# Substitutions in a nanobody against a plant RRM domain

A leucine on one of the target's helices lay at the heart of the site, ringed by nanobody side chains. The target was an RRM domain of polypyrimidine tract-binding protein homolog 3 from Arabidopsis thaliana. Every structure and binding outcome here was computed, with no measurement behind it.

Target sequence: CTVLVSNLNADSIDEDKLFNLFSLYGNIVRIKLLRNKPDHALVQMGDGFQAELAVHFLKGAMLFGKRLEVNFSKH

Starting nanobody: EVQLVESGGGLVQAGGSLRLFCAASGFTISDYLISWLRQAPGKRREWVALIISPDNIIYADSVKDRFTISRDNAKNTVSLQMNSLKPEDTAIYFCARLGSVEQRGSLNLPPYWGQGTQVTVSS

Predicted starting complex, target first:
Amino acid sequence: CTVLVSNLNADSIDEDKLFNLFSLYGNIVRIKLLRNKPDHALVQMGDGFQAELAVHFLKGAMLFGKRLEVNFSKH
Amino acid sequence: EVQLVESGGGLVQAGGSLRLFCAASGFTISDYLISWLRQAPGKRREWVALIISPDNIIYADSVKDRFTISRDNAKNTVSLQMNSLKPEDTAIYFCARLGSVEQRGSLNLPPYWGQGTQVTVSS
Repeated sequence: CTVLVSNLNADSIDEDKLFNLFSLYGNIVRIKLLRNKPDHALVQMGDGFQAELAVHFLKGAMLFGKRLEVNFSKH
Repeated sequence: EVQLVESGGGLVQAGGSLRLFCAASGFTISDYLISWLRQAPGKRREWVALIISPDNIIYADSVKDRFTISRDNAKNTVSLQMNSLKPEDTAIYFCARLGSVEQRGSLNLPPYWGQGTQVTVSS
């Protein structure tokens, strides 16, 4: 139920902005910005269906001038 | 131009019911995903429910079996029937227009929001 988000604008993105975006598609269990890859984040959704919706509708959306990559995370 | 207006909020006793309405103008409500969210004082905004189509509606676990979303295409509205209300349902309720049901990556950021309608559930 975890989504990997990449191609984020590292200068503009934060946990609150990710929450505001992904919470529209379901409940957020956890958000983690990756320290070693600041344009990447993990977003854990409430269930697999909510994660599926987020991937489907957010992939390719423009955020802070960059086109989001949104995929299911490995385990 | 694009507007969403919530209505139907009020004060109700625990165990009671309310029906909220989300009226859309400037777009056809059935072409978009519509989400209901709520925000209690001092808390983060909470997702409540999402309608994609009449046969594809998703609810948060905390409201499942108590709340029912529906859509009236003739009136260009989405409604939220709230039954068995509890004090923890007290919040400002918002509807939001998300992406188009037919096109991936069509989300305008930020999403369009209404001004909200207050629901207060007393014990």

Numbering runs sequentially along each chain. The central leucine, target Leu24, touched binder Leu37, Leu98, Pro111 and Trp113, and its backbone hydrogen-bonded to binder Ser35. Binder Arg44 formed salt bridges with target Glu15 and Asp16. This design served as the first running best.

## p.Ser35Leu + p.Gly105Asn

Following p.Ser35Leu + p.Gly105Asn, predicted binding was worse than for the running best. Leucine could not supply the CDR1 serine's hydrogen bond, while asparagine enlarged a CDR3 glycine that had grazed target Phe57 and Lys59 through Ala61. The candidate had no reliable pose, and neither substitution could be blamed alone.

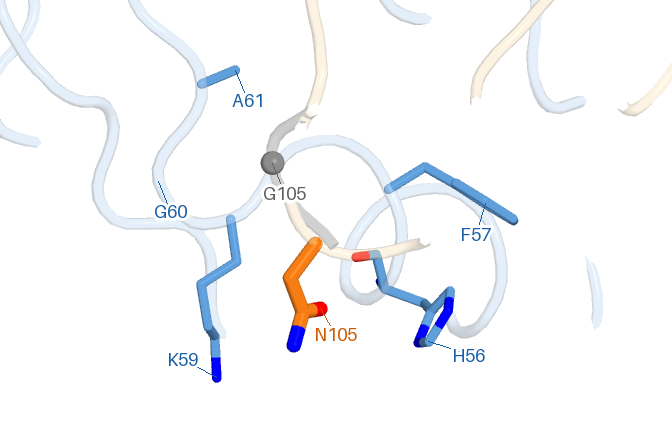
The p.Gly105Asn site, with the old residue gray, the new one orange and target His56, Phe57, Lys59, Gly60 and Ala61 blue. These views use one predicted model apiece and draw its polar contacts as dashes; a bond that most other predictions lack is treated as absent in the text.

## p.Leu98Tyr

The p.Leu98Tyr mutant looked like a step backward in the predictions. In CDR3, Leu98 had rested against target Leu24 and Tyr25. An aromatic ring may have been too bulky there, though its placement remained uncertain.

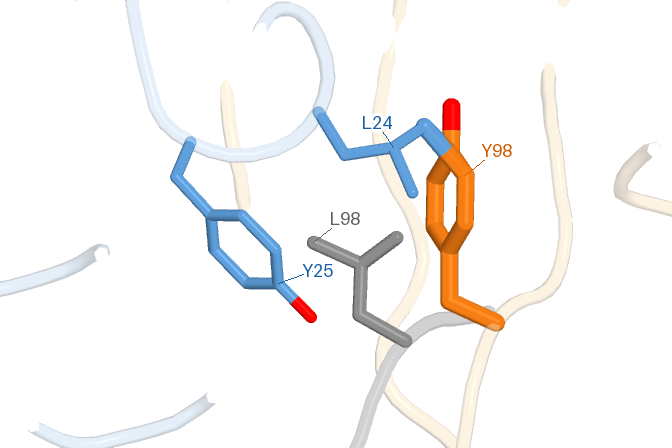
The p.Leu98Tyr substitution beside target Leu24 and Tyr25.

## p.Leu33Ile

The p.Leu33Ile variant was predicted to bind about as tightly as the running best, and was not kept. Leu33 in CDR1 had lain against target Tyr25 and Phe57. An equally hydrophobic isomer plausibly suited those rings, but no dependable structure confirmed it.

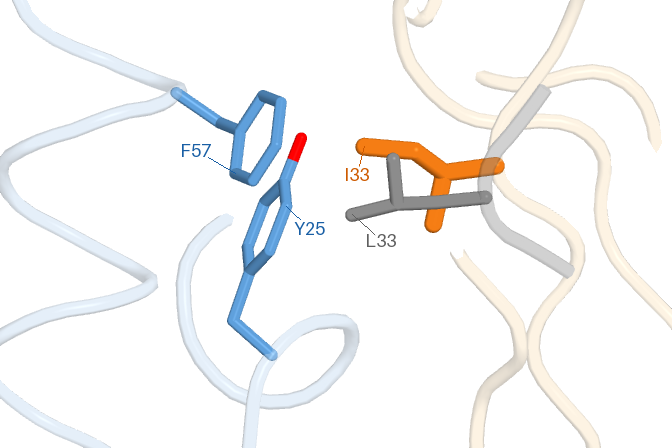
The p.Leu33Ile substitution beside target Tyr25 and Phe57.

## p.Leu98Ile + p.Pro111Glu

Per the model, p.Leu98Ile + p.Pro111Glu probably left recognition intact, and the running best stood. Both original CDR3 residues had touched target Leu24, with Leu98 also reaching target Tyr25. Without a trustworthy pose, the tolerance of altered branching and a new charge went unexplained.

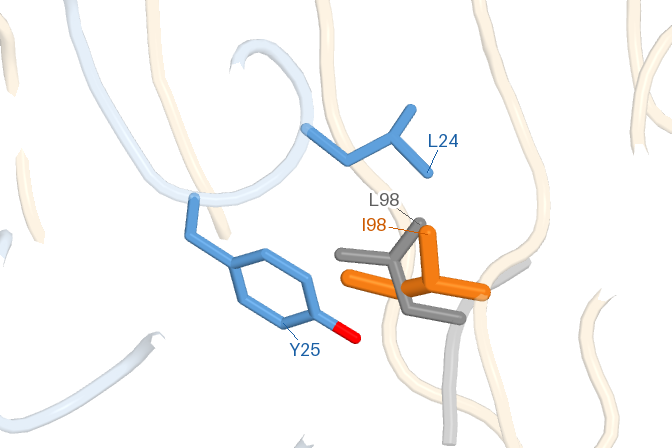
The p.Leu98Ile substitution with target Leu24 and Tyr25.

## p.Ser35Phe

The binder bearing p.Ser35Phe underperformed the running best in the calculation. Its pose was unresolved, but phenylalanine lacks the hydroxyl that had bonded to the backbone of target Leu24. Losing that bond, crowding the helix, or both could account for the decline.

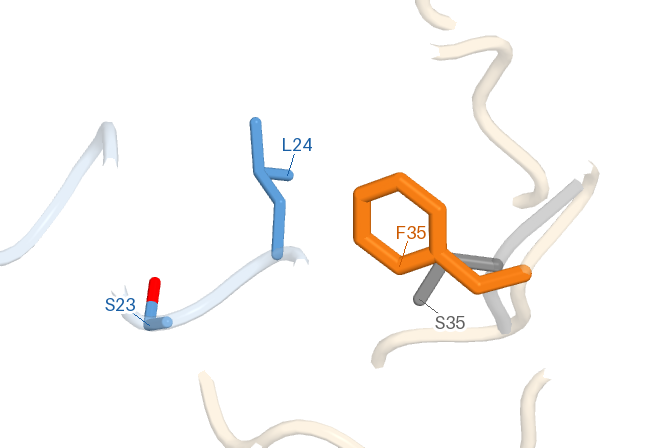
The p.Ser35Phe variant laid onto the earlier pose, near target Ser23 and Leu24.

## p.Leu109Tyr

With p.Leu109Tyr, the target was expected to be bound far better than by the running best. The CDR3 leucine had contacted only target Leu21, whereas tyrosine also reached target Lys17, Leu63 and Phe64. Its broad ring apparently covered a largely hydrophobic patch that leucine could not span. Binder Leu107 also settled against target Leu21, and binder Trp47 against target Tyr25. This candidate became the running best.

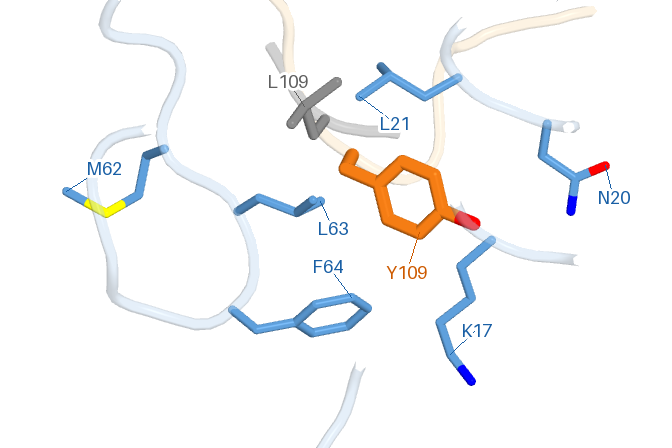
The p.Leu109Tyr substitution among target Lys17, Asn20, Leu21, Met62, Leu63 and Phe64.

## p.Ser35Gln + p.Leu107Tyr

The p.Ser35Gln + p.Leu107Tyr mutant looked like a large step backward in the model. Glutamine lengthened the short side chain bonded to target Leu24, and tyrosine enlarged the one resting on target Leu21. Either might have crowded the interface, but no credible pose emerged to distinguish them.

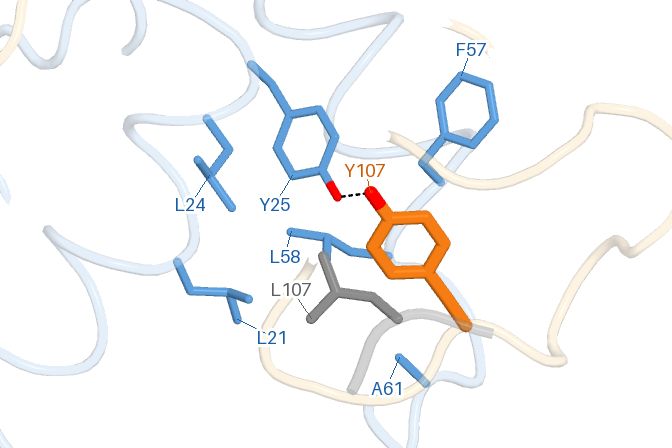
The p.Leu107Tyr substitution among target Leu21, Leu24, Tyr25, Phe57, Leu58 and Ala61.

## p.Leu107Ser

The p.Leu107Ser variant was computed to bind far less tightly than the running best. This CDR3 position traded packing against target Leu21 for a hydrogen bond to target Tyr25. A polar group must shed water to make such a bond, so the gain probably fell short of the lost hydrophobic burial.

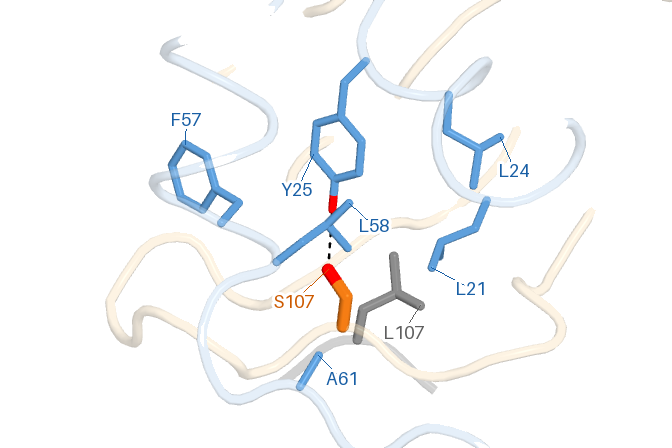
The p.Leu107Ser substitution among target Leu21, Leu24, Tyr25, Phe57, Leu58 and Ala61.

## p.Leu33Phe + p.Ile58Asn

According to the model, p.Leu33Phe + p.Ile58Asn probably impaired recognition severely. Phenylalanine preserved the contact with target Phe57, while the CDR2 asparagine kept target Phe49 but lost target Leu53. Despite new contacts elsewhere, the backbone hydrogen bond between binder Gly105 and target Phe57 disappeared. The larger ring may have displaced CDR3, though it was not tested alone.

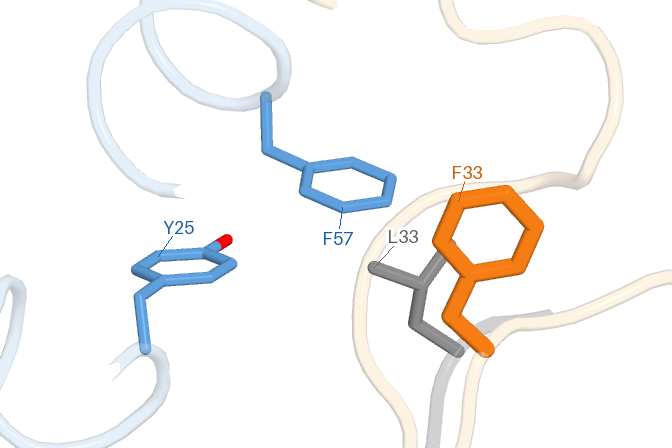
The p.Leu33Phe substitution beside target Tyr25 and Phe57.

## p.Ile58Asn + p.Ser100Arg

The binder bearing p.Ile58Asn + p.Ser100Arg was predicted to outperform the running best. Asparagine only brushed target Phe49 and Leu53, where isoleucine had packed, and arginine, like serine before it, scarcely reached target Phe57. These local contacts did not explain the gain. New packing of binder Trp47 against target Gln50, and a hydrogen bond from binder Arg104 to target His56, may have contributed. Both substitutions were carried forward.

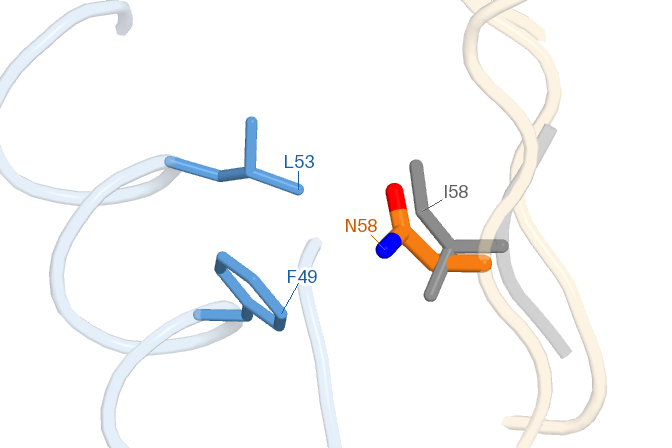
The p.Ile58Asn substitution beside target Phe49 and Leu53.

## p.Tyr109Ala

Following p.Tyr109Ala, modelled binding fell far below that of the running best. Tyrosine had covered target Leu21, Leu63 and Phe64, whereas alanine made no lasting contact. Binder Leu33 and Leu50 gained packing against target Leu53, apparently too little to replace the ring.

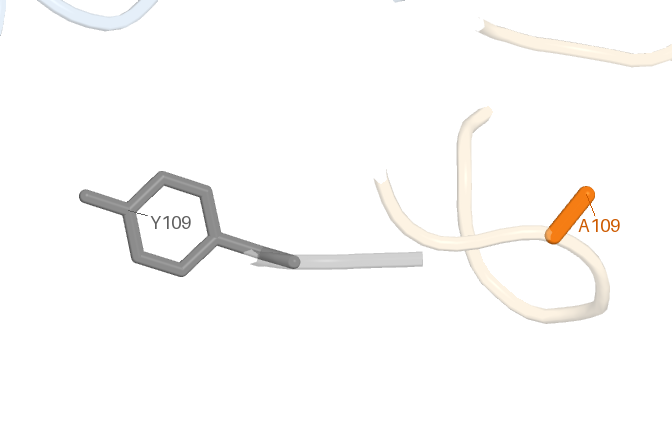
The p.Tyr109Ala site, with the earlier binder laid onto the new pose.

## p.Leu50Lys + p.Leu98Ile

The p.Leu50Lys + p.Leu98Ile mutant looked like a major setback in the predictions. In CDR2, lysine pressed against target Leu53, which leucine had only skimmed, possibly burying a charge. Isoleucine retained the contacts with target Leu24 and Tyr25. Binder Arg104 lost its bond to target His56, and binder Tyr109 left target Phe64. The two substitutions' effects could not be separated.

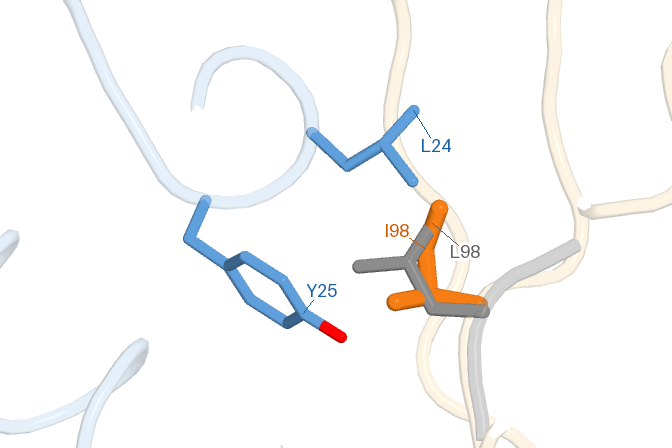
The p.Leu98Ile substitution near target Leu24 and Tyr25.

## p.Leu98Gly

The p.Leu98Gly variant was predicted to bind more tightly than the running best. Glycine gave up most of leucine's contact with target Leu24 and Tyr25, but binder Ser35 now packed against the former, and binder Leu33 and Leu50 against the latter. Removing the side chain may have let the helix settle closer to CDR1 and CDR2, although binder Leu37 and Trp47 lost contacts. The substitution was kept.

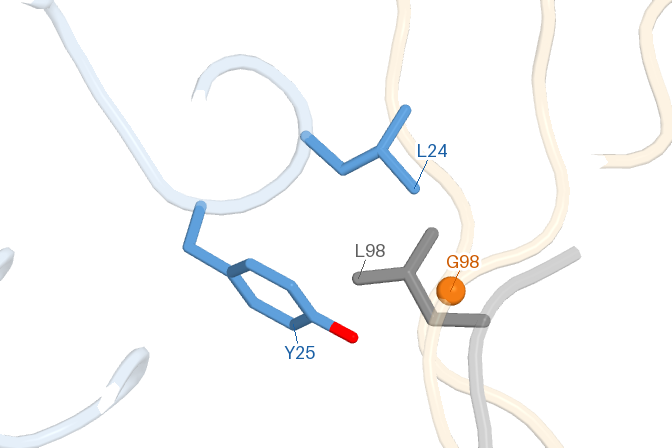
The p.Leu98Gly substitution beside target Leu24 and Tyr25.

## p.Gly98Ile

Per the model, p.Gly98Ile probably weakened recognition greatly. Isoleucine restored direct packing with target Leu24 and Tyr25, while binder Leu33, Ser35 and Leu50 lost their recently gained contacts. This reversal suggested that a bulky side chain here acted as a wedge, keeping its neighbours from the helix.

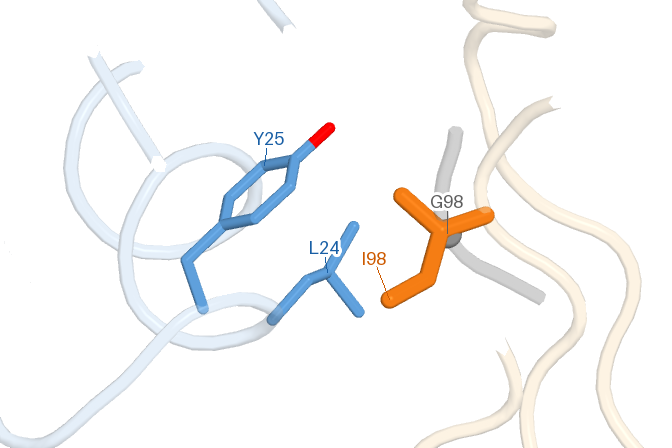
The p.Gly98Ile substitution beside target Leu24 and Tyr25.

## p.Leu107Gly

The binder bearing p.Leu107Gly fell short of the running best in predicted binding. Leucine had nestled against target Leu21 and Ala61, whereas glycine held no stable contact. Hydrogen bonds from binder Gly105 to target Phe57 and binder Tyr109 to target Asn20 also vanished, suggesting that the leucine helped anchor CDR3.

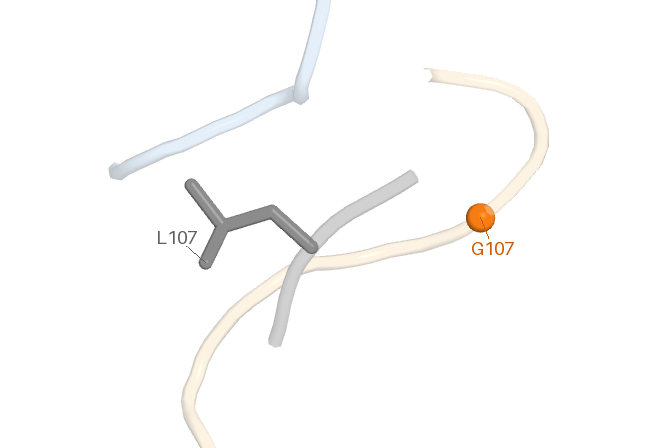
The p.Leu107Gly site, with the earlier binder superimposed on the new pose.

## p.Tyr109Ala in the Gly98 background

After p.Tyr109Ala in this background, expected binding was far worse than for the running best. Alanine forfeited the packing against target Lys17, Asn20, Leu63 and Phe64, plus the hydrogen bond to that asparagine. Binder Gly99 and Gly105 lost their backbone bonds, and binder Leu107 shifted from target Leu21 to target Arg67. The tyrosine therefore seemed to position the surrounding loop.

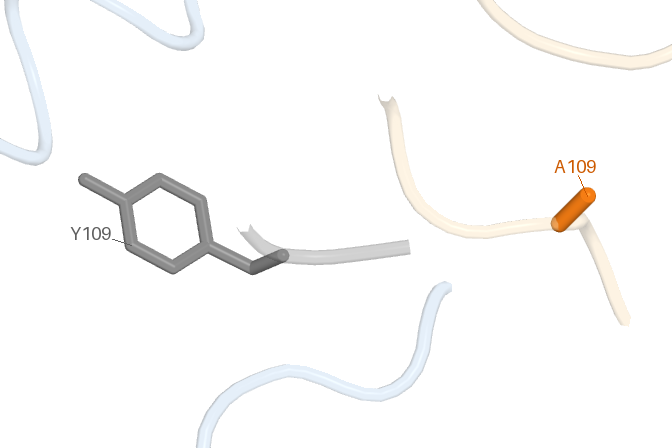
The p.Tyr109Ala site, with the preceding binder overlaid on the new pose.

## p.Leu33His

The p.Leu33His mutant looked like a step backward in the calculation. Histidine still lay against target Tyr25 and Phe57 and added a hydrogen bond to the tyrosine. However, binder Leu50 lost target Leu53, and binder Leu107 lost target Ala61. Those losses, or the cost of burying a polar ring, may have outweighed the bond.

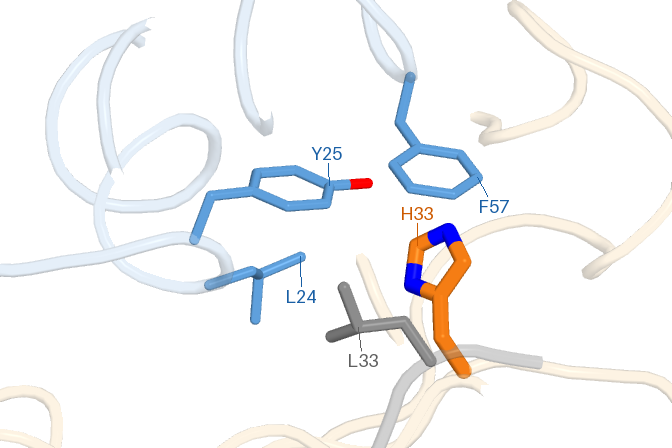
The p.Leu33His substitution with target Leu24, Tyr25 and Phe57.

## p.Ile58Asn + p.Leu98Gly + p.Ser100Arg + p.Leu109Tyr

The overall best design carried these four substitutions. It was predicted to bind far better than the start, with a confidently modelled interface.

Final sequence: EVQLVESGGGLVQAGGSLRLFCAASGFTISDYLISWLRQAPGKRREWVALIISPDNINYADSVKDRFTISRDNAKNTVSLQMNSLKPEDTAIYFCARGGRVEQRGSLNYPPYWGQGTQVTVSS

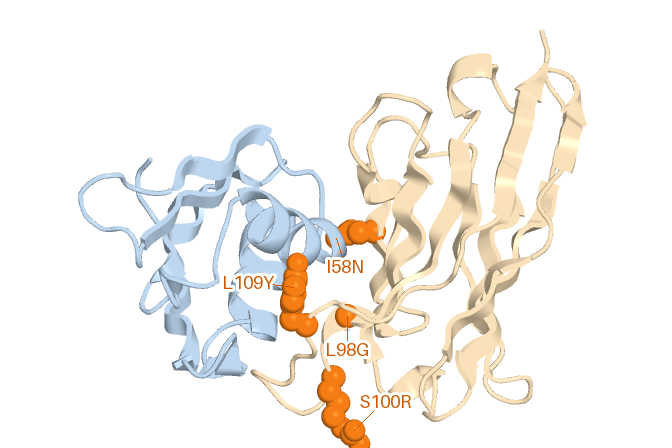
The whole final complex, with the target pale blue, the binder pale orange and side chains differing from the start as orange spheres.

## What the predictions favored

The predictions favored tyrosine at binder position 109, spanning target Lys17, Asn20, Leu63 and Phe64, and leucine at 107 against target Leu21 and Ala61. Around target Leu24 and Tyr25, they preferred a binder with glycine at 98, a small hydrogen-bonding serine at 35 and an aliphatic residue at 33. Binder Asn58 and Arg100 were supported only as a pair. Binder Arg44 and Arg45 supplied polar contacts with target Asp16 and Asn20, but were never varied.

The binder changes to avoid were bulk at 35 or 98, histidine at 33, and short side chains at 107 or 109. Phenylalanine at 33, lysine at 50, asparagine at 105 and tyrosine at 107 remained suspect, having appeared only in unfavorable pairs. On this largely hydrophobic surface, a new hydrogen bond at 33 or 107 did not appear to repay lost packing.